# Fitting a helical minibinder to a UBC-like protein

A surface that mixes oily and charged side chains poses an awkward chemical problem. A binder has to cover the hydrophobic groups closely enough to exclude water, while leaving the neighbouring charges either solvated or paired. The site on this eukaryotic UBC-like protein is such a surface: a helix carries phenylalanine and leucines among glutamates, and a nearby loop sets aspartates beside more hydrophobic residues.

Target sequence: MAKVPRNFRLLEELEKGEKGIGGGVCSYGLADGDDITMSNWNGTIIGPLHTVHENRIYSLKIHCDEQYPDRPPLVSFLSKINLTCVNPANGQVDNTKVGCLNGWKREYTLETVLTELRKEMIAPQNKKTPQPPEGTLF

Starting minibinder, 75 residues: GVEAAARLLVDVYKNESPETFRAAFQRILEGMSSEDGPQVLRQLIKKYQLDEEYAEIAIEVKFEDLKRRRAARAQ

All structures and outcomes here were computed, so statements about binding describe predicted interface quality, untested by experiment.

The starting binder met the target with its third and fourth helices. Each round made one mutation in the baseline, meaning the best design up to that point.

## Round 1: K67A

The predicted effect of K67A was negative. On the binder's fourth helix, K67 had rested against the target's loop residue D34 and formed a salt bridge with it. Alanine only grazed target G33, so the lost reach and charge pairing probably accounted for the cost. The baseline kept its lysine.

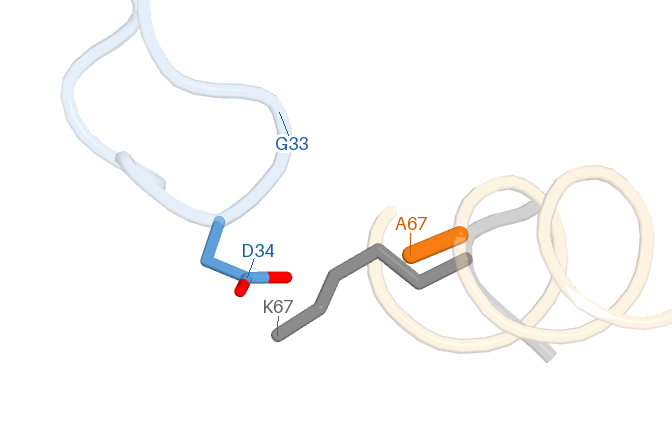
K67A beside target G33 and D34, with the old side chain in gray, the new one in orange and target residues in blue. Only one of the repeated predictions is pictured each time, with dashes for its possible hydrogen bonds; some don't hold up in repeat predictions, and the text doesn't count them.

## Round 2: R73E

R73E lowered predicted affinity and was set aside. Further along the fourth helix, binder R73 had made a salt bridge with target E18, whereas glutamate found no lasting partner. The reversal put a negative charge near another, which was presumably unfavorable. A new contact between binder K46 and target F8 did not make up the difference.

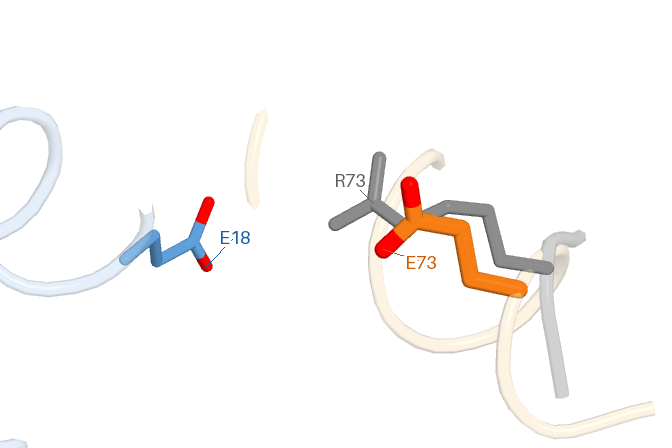
R73E shown with target E18.

## Round 3: I45Y

With I45Y, on the binder's third helix, the modelled interface deteriorated. Isoleucine had leaned on target F8, and tyrosine touched both F8 and V4. Meanwhile, binder K46 lost target V4 and binder I59 lost target P5. The bulky ring may have gained its extra reach at its neighbours' expense, and I45 stayed.

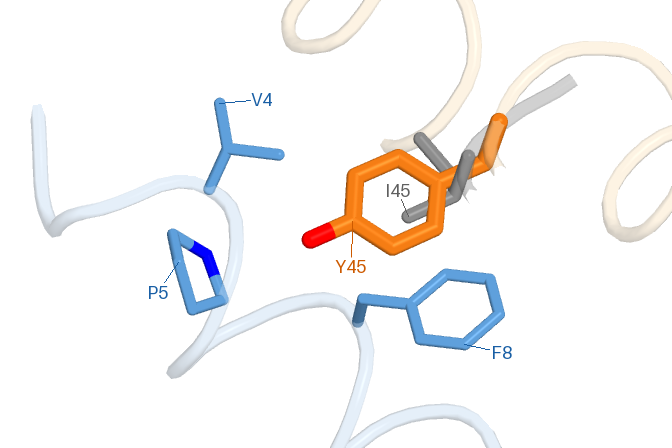
I45Y near target V4, P5 and F8.

## Round 4: L41Y

L41Y made the modelled interaction much weaker and was dropped. This third-helix position kept its contact with target F8 and added L11. Elsewhere, binder E52 reached target M1, hydrogen bonding to its backbone, and binder A55 met target V4.

Against those gains, binder I59 came away from target P5 and F8, and binder K46 from target V4. Tyrosine plausibly disturbed the fit around F8 in a way that peripheral contacts could not repay.

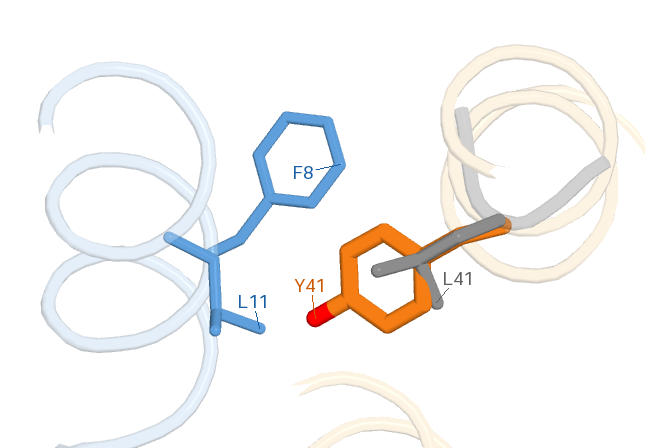
L41Y alongside target F8 and L11.

## Round 5: L41E

Predicted affinity was also far lower with L41E. Glutamate still touched target F8, but binder R42 no longer did. Binder A55 and I59 took over target V4 from binder K46, and I59 lost target P5.

A carboxylate is costly to strip of water against a nonpolar ring. Together with the tyrosine result, this suggested a need for a hydrophobic side chain of moderate size, and leucine remained.

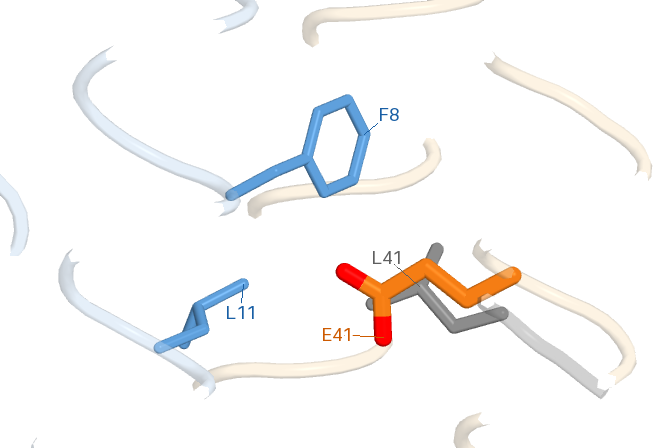
L41E with target F8 and L11.

## Round 6: K67R

By the model, K67R left the design less likely to bind. Arginine preserved both the packing and the salt bridge with target D34, and binder K46 picked up target F8, so the contacts did not explain the decline. Positive charge alone was evidently not enough here, and K67 was retained.

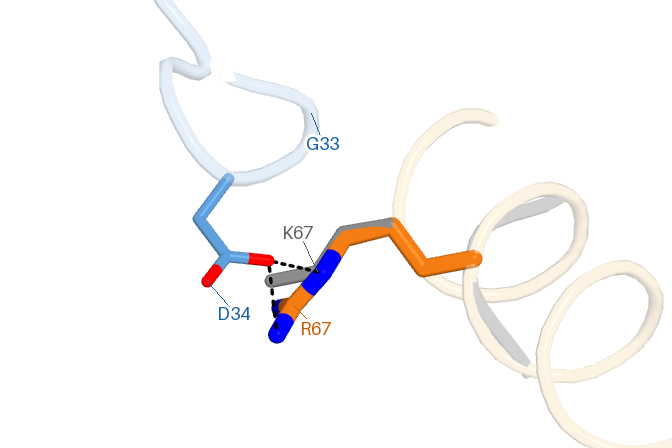
K67R next to target G33 and D34.

## Round 7: F63I

F63I had a strongly negative predicted effect. From the binder's fourth helix, F63 had nestled among the target's strand residue L30 and loop residues D34, D35, I36 and M38. With isoleucine, the binder could not be placed reliably, leaving no new contacts to interpret. A short, branched side chain may have been unable to fill the ring's space, and the mutation was discarded.

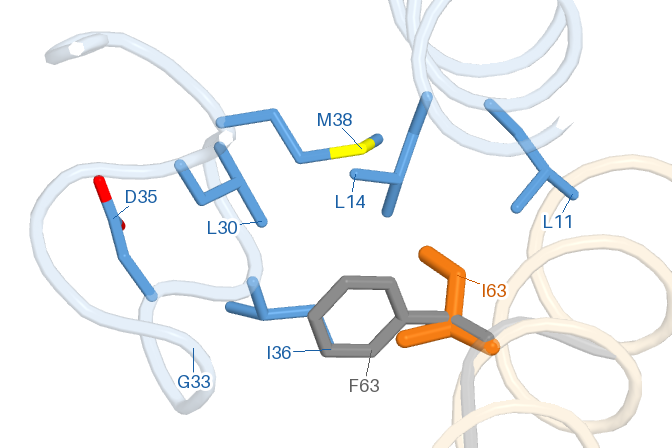
F63I among target L11, L14, L30, I36 and M38.

## Round 8: F63M

The design was far less likely to bind with F63M, according to the model. Methionine is flexible and often adapts to hydrophobic pockets, yet this variant yielded no trustworthy arrangement of the complex. The pocket beside target L30 and I36 seemed to need more than an oily occupant, so phenylalanine stayed.

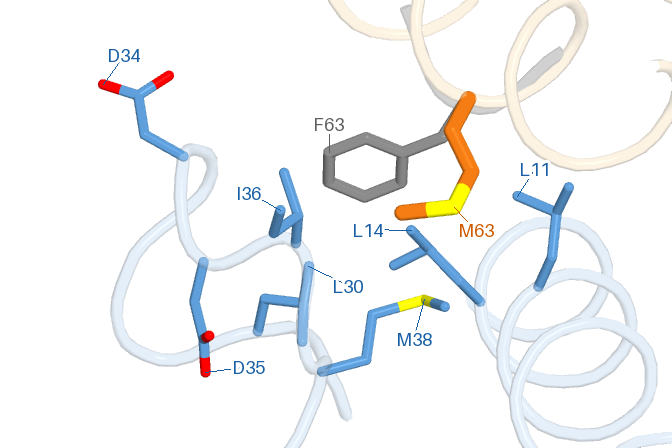
F63M surrounded by target L11, L14, L30, I36 and M38.

## Round 9: F63L

F63L sharply reduced predicted affinity and was rejected too. Leucine branches at the same carbon as phenylalanine but lacks its broad, flat face, and the binder's position again became uncertain. The aliphatic replacements together pointed to the ring's size and shape as important against the target loop.

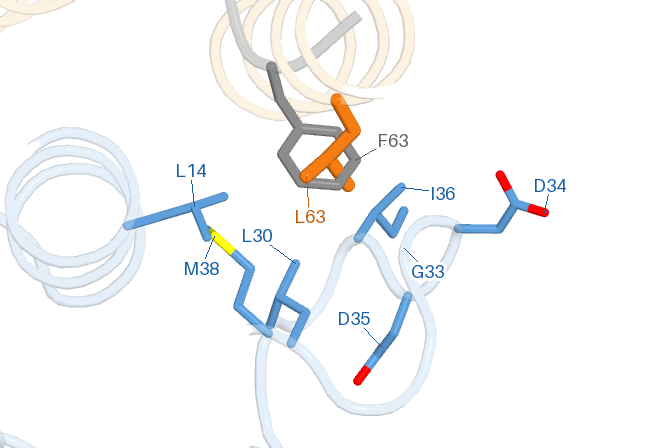
F63L with target L14, L30, I36 and M38.

## Round 10: E64Q

The modelled interaction got weaker with E64Q. Neither glutamate nor glutamine made a persistent target contact from this spot on the binder's fourth helix, so the contacts offered no explanation. An indirect effect on helix stability or local charge was possible. E64 remained in the baseline.

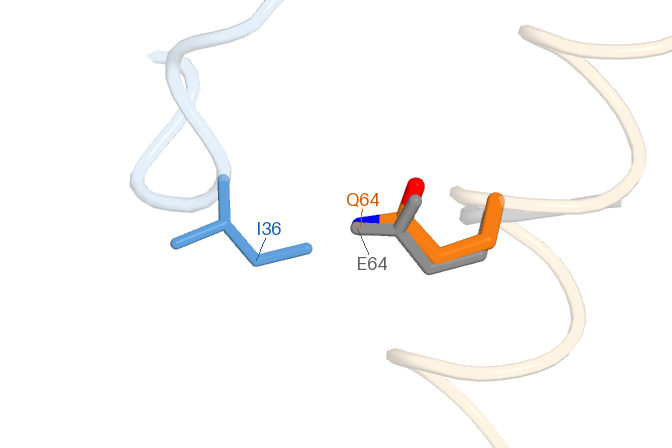
E64Q shown with target I36.

## Round 11: F63Y

F63Y caused a large deterioration in the modelled interface. Tyrosine kept the aromatic ring and added only a hydroxyl, yet no dependable binding geometry emerged. The space among target L30, I36 and M38 may have lacked room or a hydrogen-bond partner for that group. Phenylalanine was kept, apparently suiting the site in both shape and polarity.

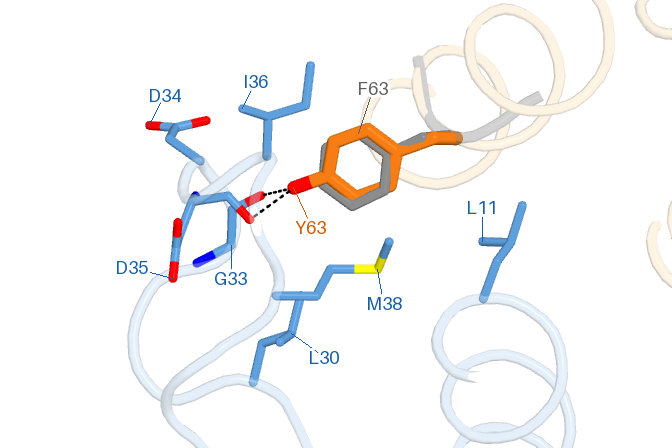
F63Y amid target L11, L30, D34, D35, I36 and M38.

## Round 12: L66M

The modelled interface improved with L66M, which became the new baseline. On the binder's fourth helix, leucine had touched target L14, E15 and E18. Methionine kept L14 and E15 but exchanged E18 for L11, suggesting that its unbranched chain reached further onto the hydrophobic part of the target helix.

Other contacts shifted as well. Binder K46 moved from target V4 to F8, binder I59 moved from target P5 to V4, and binder A55 also settled against V4.

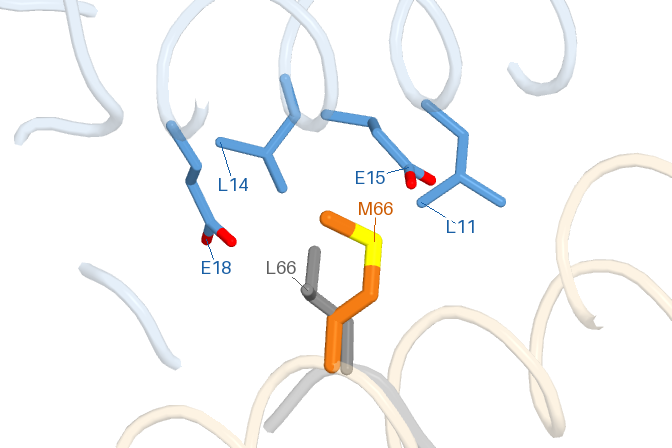
L66M against target L11, L14, E15 and E18.

## Round 13: E60I

Added to the L66M baseline, E60I gave much lower predicted affinity and was not kept. Binder E60, on the fourth helix, had lain against target I36, and isoleucine did the same. However, binder A55 and I59 lost target V4, while binder K46 returned to V4 and I59 to target P5. A hydrophobic pairing looked reasonable, and the local contact did not explain so large a drop.

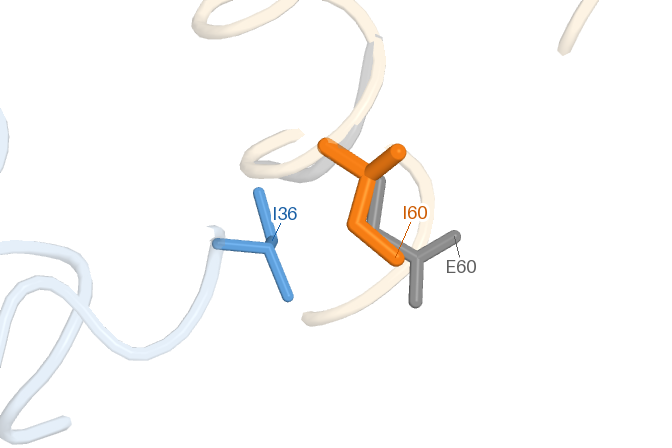
E60I beside target I36.

## Round 14: E60A

The predicted effect of E60A was strongly negative as well. Alanine scarcely reached target I36, and the contacts around target V4 and P5 reverted just as they had with isoleucine. Lost packing on I36 could not explain both results, since isoleucine had preserved it. Glutamate's charge or polarity may have mattered, and E60 stayed.

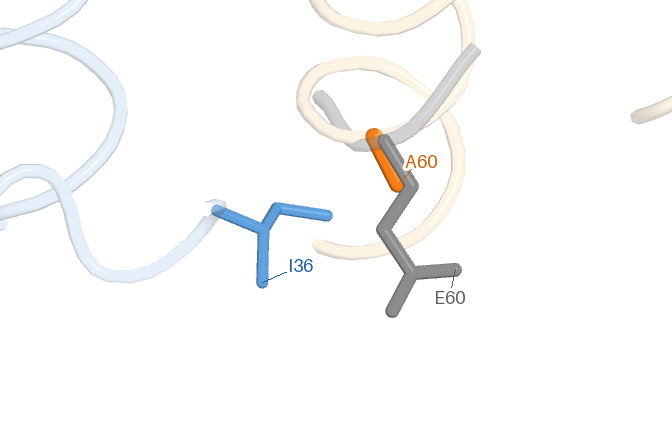
E60A near target I36.

## Round 15: R70G

R70G weakened the modelled interaction. Binder R70 had formed a salt bridge with target E18, and glycine left the position without a stable contact. Glycine also tends to loosen helices, so the cost could have come from the missing charge pair, a floppier fourth helix, or both. The baseline held on to arginine.

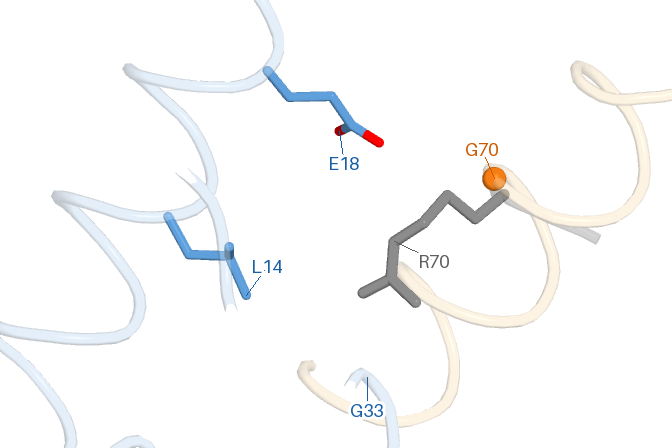
R70G with target L14, E18 and G33.

## Round 16: A55D

The model judged the design less likely to bind with A55D. The small methyl group of binder A55, on the fourth helix, had sat against target V4, a contact that aspartate did not maintain. Binder I59 slipped from target V4 back to P5, and binder K46 regained V4. A charged group was probably a poor neighbour for valine, and alanine was retained.

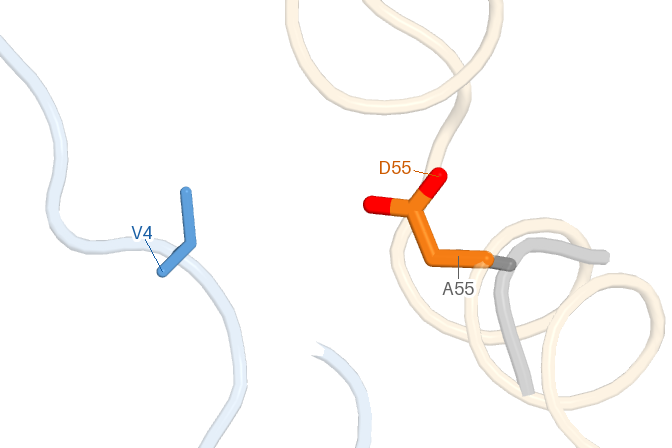
A55D next to target V4.

## Round 17: P38M

Predicted affinity was higher with P38M, which was carried forward alongside L66M. Proline, on the binder's third helix, had touched only target E15. Methionine stretched across target F8, L11, E12 and E15. Nearby, binder S34 gained a hydrogen bond to target E15, and binder E35 came against target K19.

The longer side chain likely covered hydrophobic surface that proline could not reach. Replacing proline also restored a backbone NH, which may have helped this part of the helix settle.

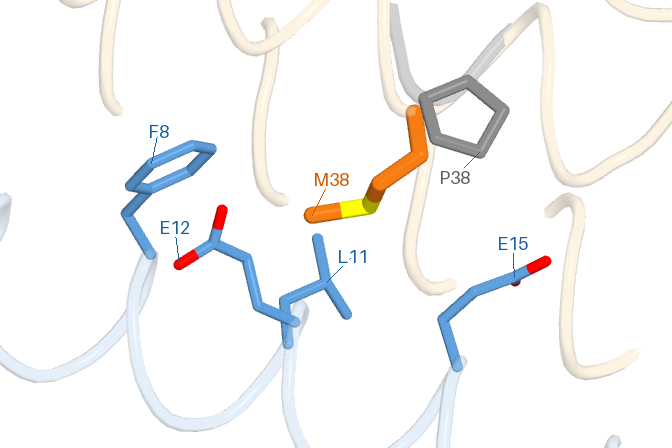
P38M alongside target F8, L11, E12 and E15.

## The resulting design: P38M+L66M

The best design overall was P38M+L66M. Its interface was predicted with confidence, and by the model it was far more likely to bind than the start.

Final sequence: GVEAAARLLVDVYKNESPETFRAAFQRILEGMSSEDGMQVLRQLIKKYQLDEEYAEIAIEVKFEDMKRRRAARAQ

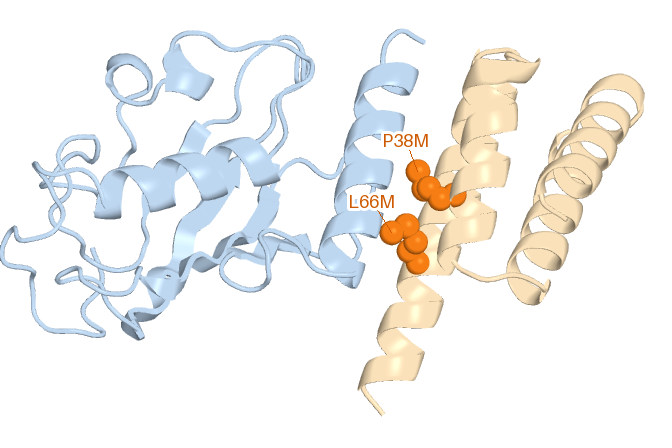
The whole final complex, with the target in pale blue, the binder in pale orange and the P38M+L66M side chains as orange spheres.

## What this target wants from a binder

The predictions favor phenylalanine at binder position 63, seated among target L11, L14, L30 and the loop bearing I36. Along the target helix, they favor methionines at binder positions 38 and 66, both reaching target L11. Aliphatic binder residues L41, I45 and I59 gather around target F8, while the binder's small A55 suits target V4.

Around that hydrophobic centre, the preferred model pairs charges: binder R42 with target E12, binder K62 with target E15, binder R70 and R73 with target E18, and binder E35 with target K19. Opposite target D34, lysine is favored at binder position 67, even over arginine. The predictions also favor keeping binder E60 and E64, for reasons the contacts leave unclear.

The binder changes most worth avoiding, by the model, are aliphatic residues or tyrosine at 63, tyrosine or glutamate at 41, and nonpolar replacements at 60. Smaller predicted penalties attend tyrosine at 45, aspartate at 55, and loss of the positive charges at 67, 70 or 73. Overall, the predictions favor closely fitted nonpolar side chains over the target's oily patches, bordered by charges that complement its largely acidic rim.